Biochemist: The target is a DUF3168 domain-containing protein from Paenibacillus: MFIDLKTDIRQALLNNAALFSLLEGPHVYPLVSPDASLKTYITFQEITNFDNNFASDKALSSEIHFHFDIWTPYNTGPIATEVDRTMEEQKFFRASAQDGYDSTSQSFRKILRYKTIKLGG

The starting antibody Fv, numbered sequentially along each chain, is: VH: EVQLVQSGRGLVRPGGSLRLSCAASGFTFSSHSMSWVRQGPGMGLEWVSTIYRIGINTYYVDSVKGRFTISRDNSKDTLFLHMTSLRAEDTAVYYCAKNIPHKDGPPTSDSWGQGTLVTVSS VL: DIVMTQSPSTLSASVGDRVTITCRASQSIYNYLAWYQQKPGKAPKLLMYKGSTLHTGVPSRFSGSGSGTEFTLTISSLQTDDFATYYCQKLVPLPYTFGPGTKVEIK

A model of the two together, with the target as the first chain:
Amino acid sequence: MFIDLKTDIRQALLNNAALFSLLEGPHVYPLVSPDASLKTYITFQEITNFDNNFASDKALSSEIHFHFDIWTPYNTGPIATEVDRTMEEQKFFRASAQDGYDSTSQSFRKILRYKTIKLGG
Amino acid sequence: EVQLVQSGRGLVRPGGSLRLSCAASGFTFSSHSMSWVRQGPGMGLEWVSTIYRIGINTYYVDSVKGRFTISRDNSKDTLFLHMTSLRAEDTAVYYCAKNIPHKDGPPTSDSWGQGTLVTVSS
Amino acid sequence: DIVMTQSPSTLSASVGDRVTITCRASQSIYNYLAWYQQKPGKAPKLLMYKGSTLHTGVPSRFSGSGSGTEFTLTISSLQTDDFATYYCQKLVPLPYTFGPGTKVEIK
């Protein structure tokens, strides 16, 4: 059975009071920001949710990946720290981190990817 | 019809322990976050704790952290609150509540149990 | 933590009156506020969420407005069934703090 955790992960991030303060609101959105005027926000997406560990002819687990983009004209580090803290509480661990900069919007971009393993689905 | 049926009243001494239960029916229990909310004698409502659907993610008001543990058994449609190191100020009616999930915001408590009176006195 | 206040703490009114209750947050909570009604000896009942969205089965005389730091609950024509205590609740971020309540009494 496919497990959709997007709503749960978004709610976990919204529950983080330090992150809420850093973002100055509930600015965690699937895929794209709905407000072009926002300077500091997070977008996310679920990337992979397939069985990936086999002992014979049967799947042992499913691997779920989340991709986050942190956008800000300021320091991405404090925001990334709180995303890490929240995702660790959800039993995800960070698979990669990458920095970037978008000259058109004059914003820093931090890319974080997390994964977990769910048995049977 | 949604029903949340709570365990009966508890009388306990300071420093004691108590486990509250809340049996759910009439909805898919495993699809909803659940909360405990308490109300002291003559007092307003105080949010105590929330547990999310699969039981991993738990949250507490600061005054009960380290003393209270929220848990759920999705196979038995039952919510629990384990209370330890109880104090006189924990005396209250404890309500369990079913939360409605929302796509773009936090859940709200749309159905409530009848309440369980917990009295902590020497 | 974001502090929730309500005014007035007690309100005396007659059947048919228009009643307005105010809830304030010390910082913006956007529209993530719920309203509950509680009668003595009973569990609370959800009235509204997202500041102004009426919960199923709540009479249309109840309405909500506001966003950010100030929210109002209005009862357009008070009925005998509406004498109760009303609580707001902040729903982002944690903790999920309730306001102190507003008691609506018979004048």
């Amino acid at each position: 059975m496919f497990i959709d955790l997007k709503t749960d992960i978004r709610q976990a991030l919204l529950n983080n009071a330090a992150l809420f303060s850093l973002l100055e609101g509930p600015h965690v959105y699937p895929l794209v920001s709905p407000d072009a005027s926002l300077k500091t926000y997070i977008t996310f997406q679920e990337i992979t949710n397939f069985d990936n560990n086999f002992a014979s002819d049967k799947a042992l687990s499913s691997e779920i990946h989340f991709h986050f983009d942190i956008w800000t004209p300021y320091n991405t580090g404090p925001i990334a720290t709180e995303v890490d803290r929240t995702m660790e509480e959800q039993k995800f661990f960070r698979a990669s981190a990458q920095d970037g900069y978008d000259s058109t919007s004059q914003s820093f971009r931090k890319i974080l990817r997390y994964k977990t393993i769910k048995l049977g689905g | 019809e949604v029903q949340l049926v709570q365990s009966g009243r508890g009388l306990v001494r300071p420093g004691g322990s108590l486990r509250l239960s809340c049996a759910a029916s009439g909805f898919t229990f495993s699809s909803h976050s659940m909360s405990w909310v308490r109300q002291g004698p003559g007092m307003g409502l105080e949010w105590v704790s929330t547990i999310y659907r699969i039981g991993i993610n738990t949250y507490y008001v600061d005054s009960v952290k380290g003393r209270f543990t929220i848990s759920r058994d999705n196979s038995k449609d039952t919510l629990f609150l384990h209370m330890t190191s109880l104090r006189a100020e924990d005396t209250a009616v404890y309500y369990c509540a079913k939360n409605i999930p929302h796509k773009d915001g936090p859940p709200t408590s749309d159905s409530w149990g009848q309440g369980t009176l917990v009295t902590v006195s020497s | 933590d974001i502090v929730m206040t309500q005014s007035p703490s007690t309100l005396s009114a007659s059947v048919g009156d228009r009643v307005t209750i105010t809830c304030r947050a010390s910082q913006s909570i956007y529209n993530y506020l719920a309203w509950y009604q509680q009668k003595p000896g009973k569990a609370p009942k959800l009235l509204m969420y997202k500041g102004s969205t009426l919960h199923t089965g709540v009479p249309s005389r109840f309405s909500g407005s506001g966003s950010g730091t100030e929210f109002t609950l209005t009862i357009s024509s008070l009925q005998t069934d509406d004498f109760a205590t009303y609580y707001c609740q902040k729903l982002v971020p944690l903790p999920y703090t309730f306001g102190p309540g507003t008691k609506v009494e018979i004048k």

Structural biologist: Every structure and every change in binding here is a prediction, not a measurement.

Biochemist: Take H:I56T+H:N57L+H:K103E+L:L94S. On the target, whose residues carry no prefix, H:I56 touches K91, H:N57 hydrogen-bonds to Q90 and L:L94 meets N15; H:K103 has no steady partner. Would this mutant hold on more firmly?

Structural biologist: Yes, by prediction, and it becomes the template. H:L57 lies against helix residues D8 and A12, while L:S94 adds a backbone hydrogen bond to N15. H:T56 and H:E103 make no lasting contact. Leucine plausibly suits the small, nonpolar A12, but the four swaps share the credit.

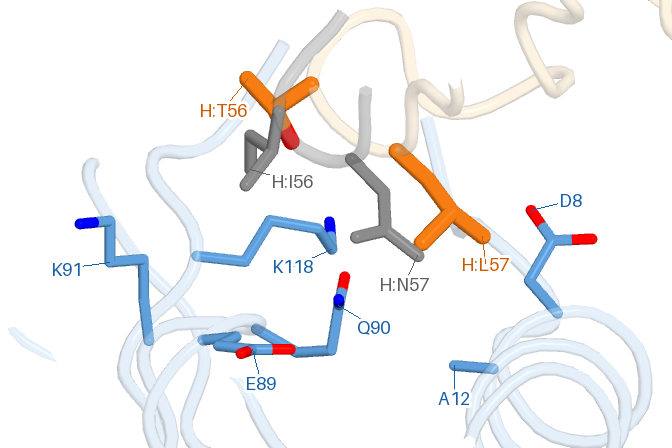
H:N57L and H:I56T near D8, A12, Q90 and K91, with old side chains gray, new ones orange and target residues blue. Each close-up shows one of several predicted models, with close polar atoms joined by dashes; some don't hold up in repeat predictions, and the text doesn't count them.

Biochemist: H:R53 hydrogen-bonds to T7 and the D4 backbone and forms a salt bridge with D8. H:Y59 and L:S94 meet N15; L:V92 touches L14 and F20. Gain, loss or no change from H:R53Q+H:Y59K+L:V92L+L:S94Y?

Structural biologist: A large predicted loss, with no reliable binding pose. Glutamine removes the positive charge facing D8, and the larger light-chain residues may crowd the target, though neither explanation is isolated.

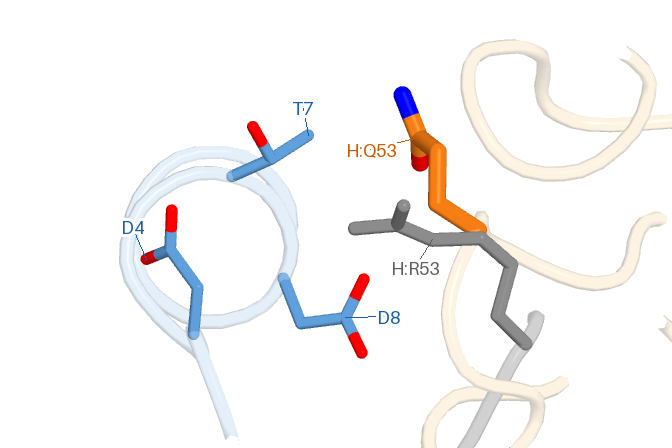
H:R53Q with D4, T7 and D8.

Biochemist: Suppose the template acquires H:R53F+L:Y96W. H:R53 has those same partners, and L:Y96 hydrogen-bonds to N15. Which way would binding move?

Structural biologist: Sharply downward, most likely; the complex cannot be modelled with confidence. Phenylalanine offers neither charge nor side-chain hydrogen bonds, and tryptophan may be too bulky beside N15.

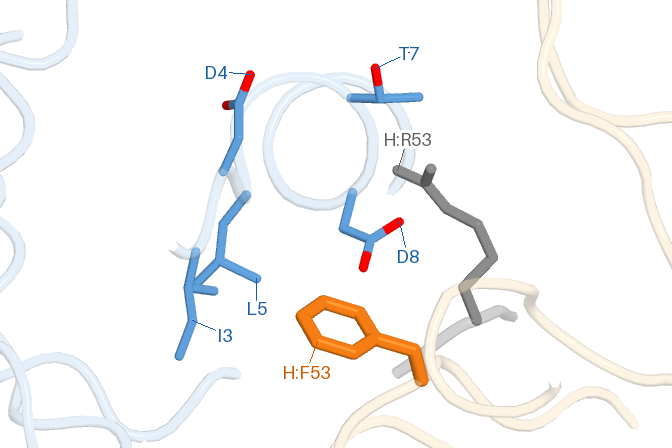
H:R53F with D4, L5, T7 and D8.

Biochemist: Would H:R53K+H:P101I tighten the grip? The arginine engages D4, T7 and D8, while the CDR-H3 proline has no regular contact.

Structural biologist: Yes, the predicted grip is firmer, so both swaps stay. H:K53 preserves the hydrogen bonds to D4 and T7, rests against D8 and bonds to it through its backbone. H:I101 has no steady partner in this model. Lysine retains the positive charge that this acidic patch seems to favor, but its share of the gain is uncertain.

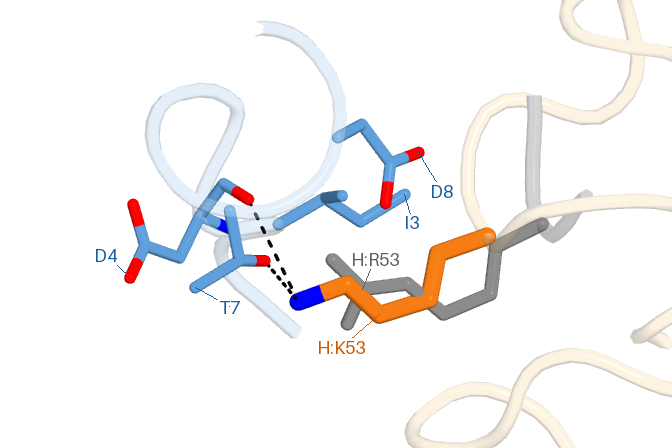
H:R53K with D4, T7 and D8.

Biochemist: With H:K53 in that patch and H:Y59 against N15, is H:K53E+H:Y59P a gain, a loss or neither?

Structural biologist: A computed loss. H:E53 puts a negative charge beside D8, and H:Y52 and H:I54 both lose contact with that aspartate. H:P59 only grazes N15. Repulsion probably contributes, as may the missing ring.

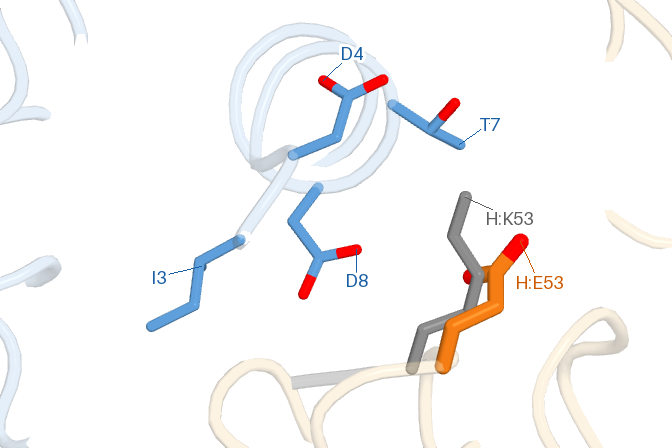
H:K53E with D4, T7 and D8.

Biochemist: Where would H:K53P+L:P93G+L:Y96L send binding? H:K53 holds D4, T7 and D8, L:P93 sits against N15, A17 and F20, and L:Y96 bonds to N15.

Structural biologist: Steeply downward in the prediction, leaving no trustworthy pose. Proline cannot replace lysine's charge or side-chain bonds, while glycine removes nonpolar surface and may loosen CDR-L3. The template stands.

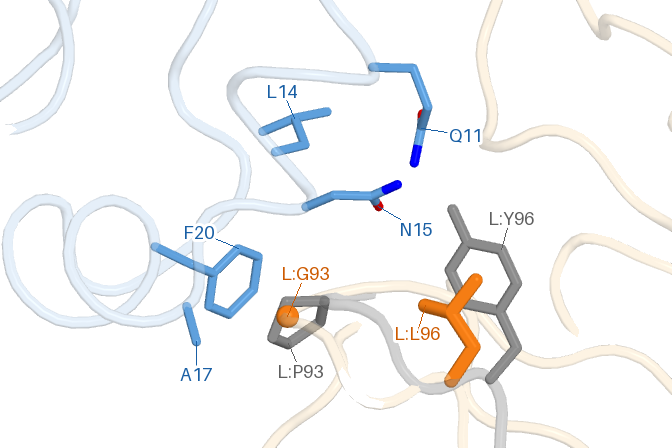
L:P93G and L:Y96L with L14, N15, A17 and F20.

Biochemist: L:Y30 rests on P26, in a target loop, and L:Y96 still bonds to N15. Would L:Y30H+L:Y96F bind more firmly?

Structural biologist: Yes, it is predicted to, and it is the new template. L:H30 keeps a ring against P26, and L:F96 stays against N15 without the hydrogen bond. That hydroxyl appears dispensable, but the contacts don't explain the improvement.

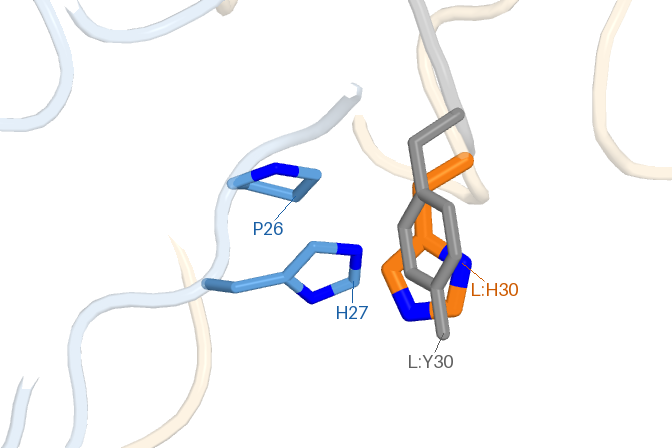
L:Y30H with P26 and H27.

Biochemist: H:Y52 lies along D8 and Q11 and hydrogen-bonds to N15; H:I54 touches L5. Gain, loss or no change from H:Y52H+H:I54W?

Structural biologist: A heavy loss, as modelled. H:H52 only brushes D8, H:W54 scarcely reaches L5 and D8, and H:K53 loses its hydrogen bonds to T7 and D8. A shorter ring and a bulkier neighbor probably unseat CDR-H2 from the helix.

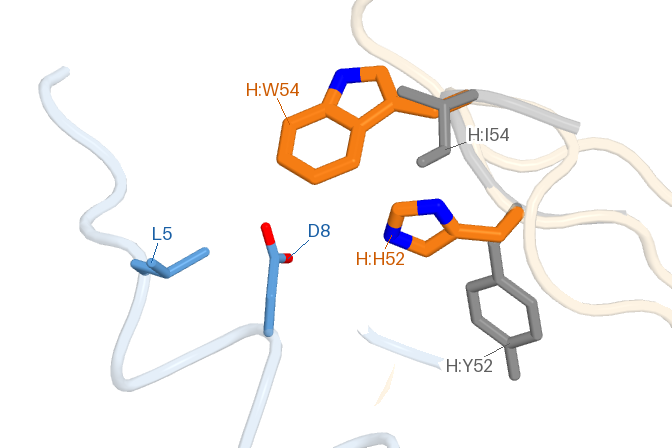
H:I54W and H:Y52H with L5 and D8, the old binder laid onto the new pose.

Biochemist: Imagine the template with H:P107I+L:Y32W. H:P107 touches Q11 and L:Y32 touches P26. Which way does binding go?

Structural biologist: Upward, most likely, and both swaps carry forward. H:I107 keeps the Q11 contact, while L:W32 reaches L14 as well as P26. The broader ring may help by spanning nonpolar residues of helix and loop, though it is not tested alone.

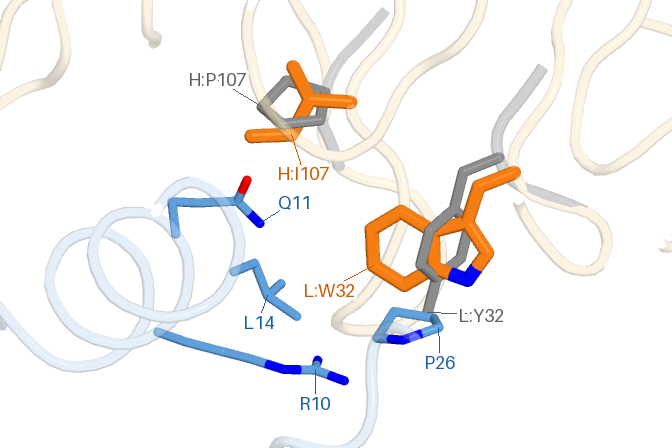
L:Y32W and H:P107I with R10, Q11, L14 and P26.

Biochemist: H:L57 lies against D8 and A12, and H:Y59 against N15. Would H:L57R+H:Y59F strengthen the hold?

Structural biologist: No, the predicted hold is much weaker. H:R57 forms a salt bridge with E89 and touches Q90, but leaves D8 and A12. H:F59 still meets N15. H:K53 and H:I54 lose their backbone bonds to D8, suggesting that the new salt bridge cannot make up for poorer seating on the helix.

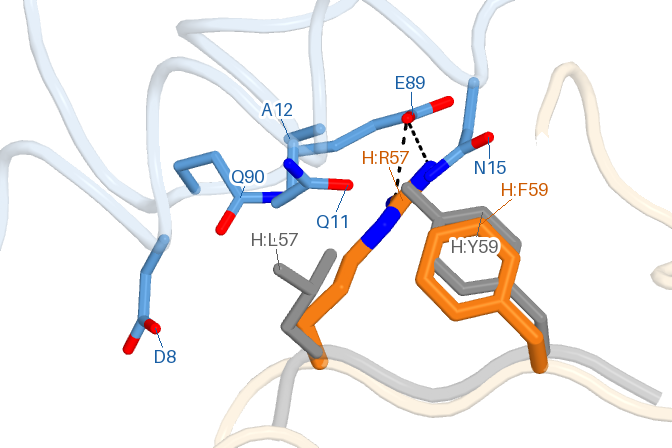
H:L57R and H:Y59F with D8, A12, N15, E89 and Q90.

Biochemist: In the current template, H:I101 touches T7 and L:H30 touches P26. Is H:I101K+L:H30F a gain, a loss or neither?

Structural biologist: A predicted loss. L:F30 spreads along E24 through H27, but H:K101 hardly reaches T7, H:Y52 leaves D8 and L:V92 leaves P26. Wider contact with the loop may not offset slippage elsewhere.

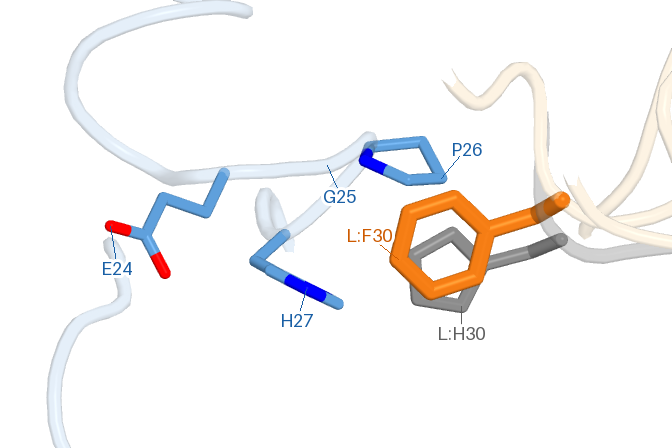
L:H30F with E24, G25, P26 and H27.

Biochemist: H:S33, H:G55 and H:T58 have no steady target partners. Where would H:S33A+H:G55P+H:T58I move binding?

Structural biologist: Upward, by prediction, making this the template. The new residues also lack steady contacts, but H:Y52 gains a hydrogen bond to Q11, H:T56 gains one to Q90, and H:I54 reaches I9. CDR-H3 gives up a bond to R10 and some Q11 contact. The benefit is presumably indirect, perhaps through proline stiffening CDR-H2.

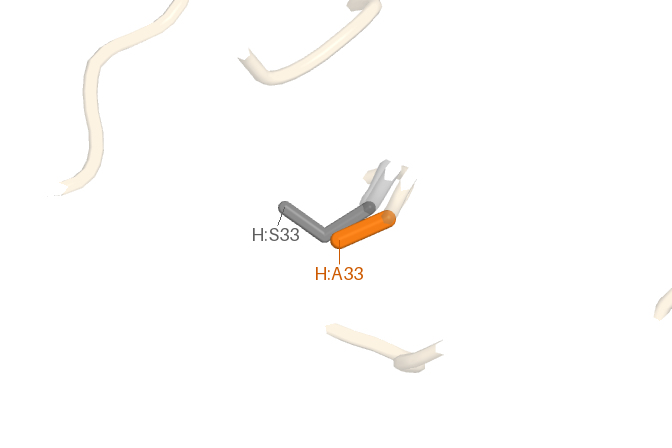
H:S33A, with no target residue close enough to be drawn.

Biochemist: Would the reversions H:I101P+H:I107P+L:W32Y hold the target more firmly? H:I101 touches T7 and Q11, H:I107 grazes Q11, and L:W32 spans L14 and P26.

Structural biologist: No, far less firmly in the model. H:P101 loses its contacts, and H:P107 still just grazes Q11. L:Y32 keeps P26 but trades L14 for a hydrogen bond to R10. H:Y52 and H:G105 also lose hydrogen bonds to the helix. Together, the isoleucines and tryptophan seem to support the surrounding polar contacts.

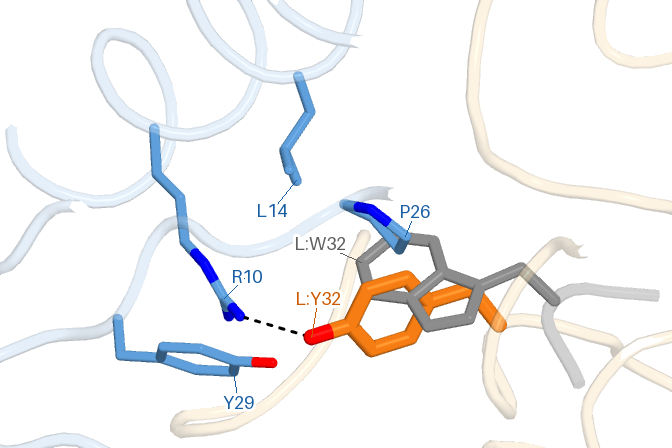
L:W32Y with R10, L14, P26 and Y29.

Biochemist: H:S30 skims M1, H:T56 bonds to Q90, H:Y59 meets N15, and the H:G105 backbone bonds to Q11. Gain, loss or no change from H:S30D+H:T56N+H:Y59N+H:G105S?

Structural biologist: A large computed loss. H:D30 reaches I3, H:N59 bonds to N15 and H:D104 pairs with R10. However, H:N56 loses the Q90 bond, and H:S105, H:I101 and a hydrogen bond from H:Y52 all come away from Q11. Glycine may allow a close approach that serine hinders, but any of the four could contribute.

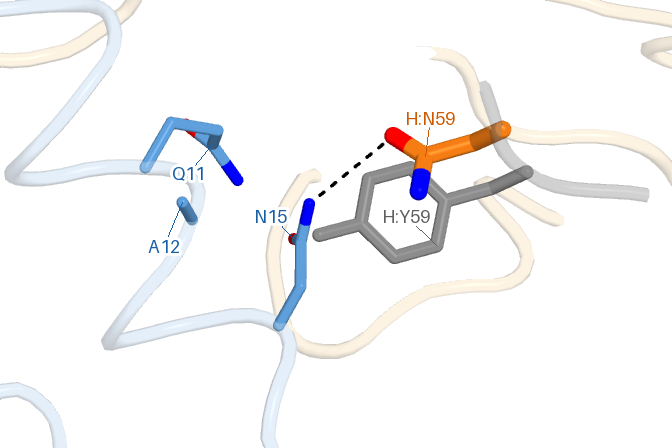
H:Y59N with Q11, A12 and N15.

Biochemist: H:L57 touches D8, A12 and Q90, while L:I29 just brushes F20. If the template takes H:L57S+L:I29L, where does binding head?

Structural biologist: Downward, most likely. H:S57 hydrogen-bonds to Q90 but gives up D8 and A12, and L:L29 has no steady contact. As with arginine there, a polar bond seems a poor exchange for leucine's fit against the helix.

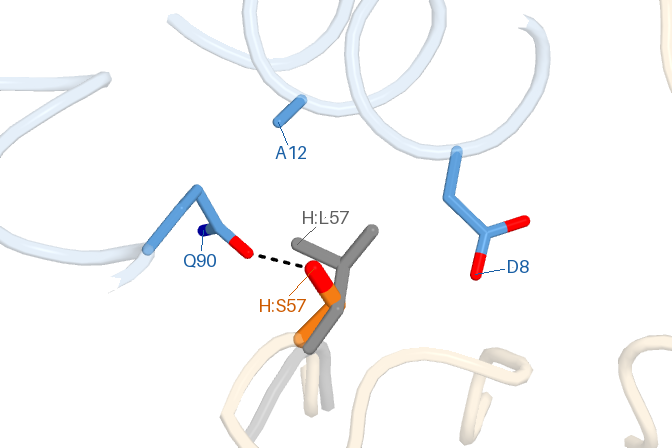
H:L57S with D8, A12 and Q90.

Biochemist: Which design is best overall?

Structural biologist: The template produced by H:S33A+H:G55P+H:T58I, which is predicted to bind far better than the start, with a confidently modelled interface: VH: EVQLVQSGRGLVRPGGSLRLSCAASGFTFSSHAMSWVRQGPGMGLEWVSTIYKIPTLIYYVDSVKGRFTISRDNSKDTLFLHMTSLRAEDTAVYYCAKNIIHEDGPITSDSWGQGTLVTVSS VL: DIVMTQSPSTLSASVGDRVTITCRASQSIHNWLAWYQQKPGKAPKLLMYKGSTLHTGVPSRFSGSGSGTEFTLTISSLQTDDFATYYCQKLVPSPFTFGPGTKVEIK

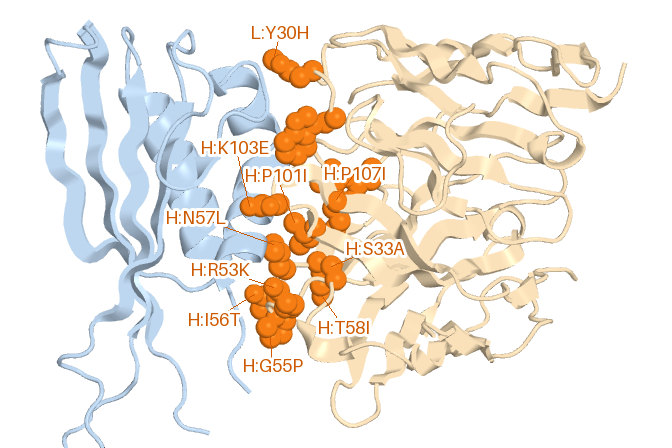
The final complex, with the target pale blue, the binder pale orange and side chains that differ from the start as orange spheres.

Biochemist: So what does this target want from a binder?

Structural biologist: The predictions favor a close fit along the helix from L5 to N15, though the swaps come in groups, so each preference is an inference. CDR-H2 carries much of it: a positive residue at H:53, preferably lysine, facing D4, T7 and D8; tyrosine at H:52 bonding to Q11 and N15; and aliphatic H:I54 and H:L57 covering L5, I9 and A12. H:T56 bonds to Q90, while H:I101 and H:G105 sit close to Q11.

From the light chain, they favor rings against P26, with L:H30 on the loop and L:W32 also reaching L14. Compact L:V92 and L:P93 cover F20, while L:S94, L:F96 and the heavy chain's H:Y59 surround N15.

They disfavor a neutral or acidic H:53, extra bulk at H:54, a polar H:57, and new salt bridges or hydrogen bonds that come at the cost of the fit around D8 and Q11.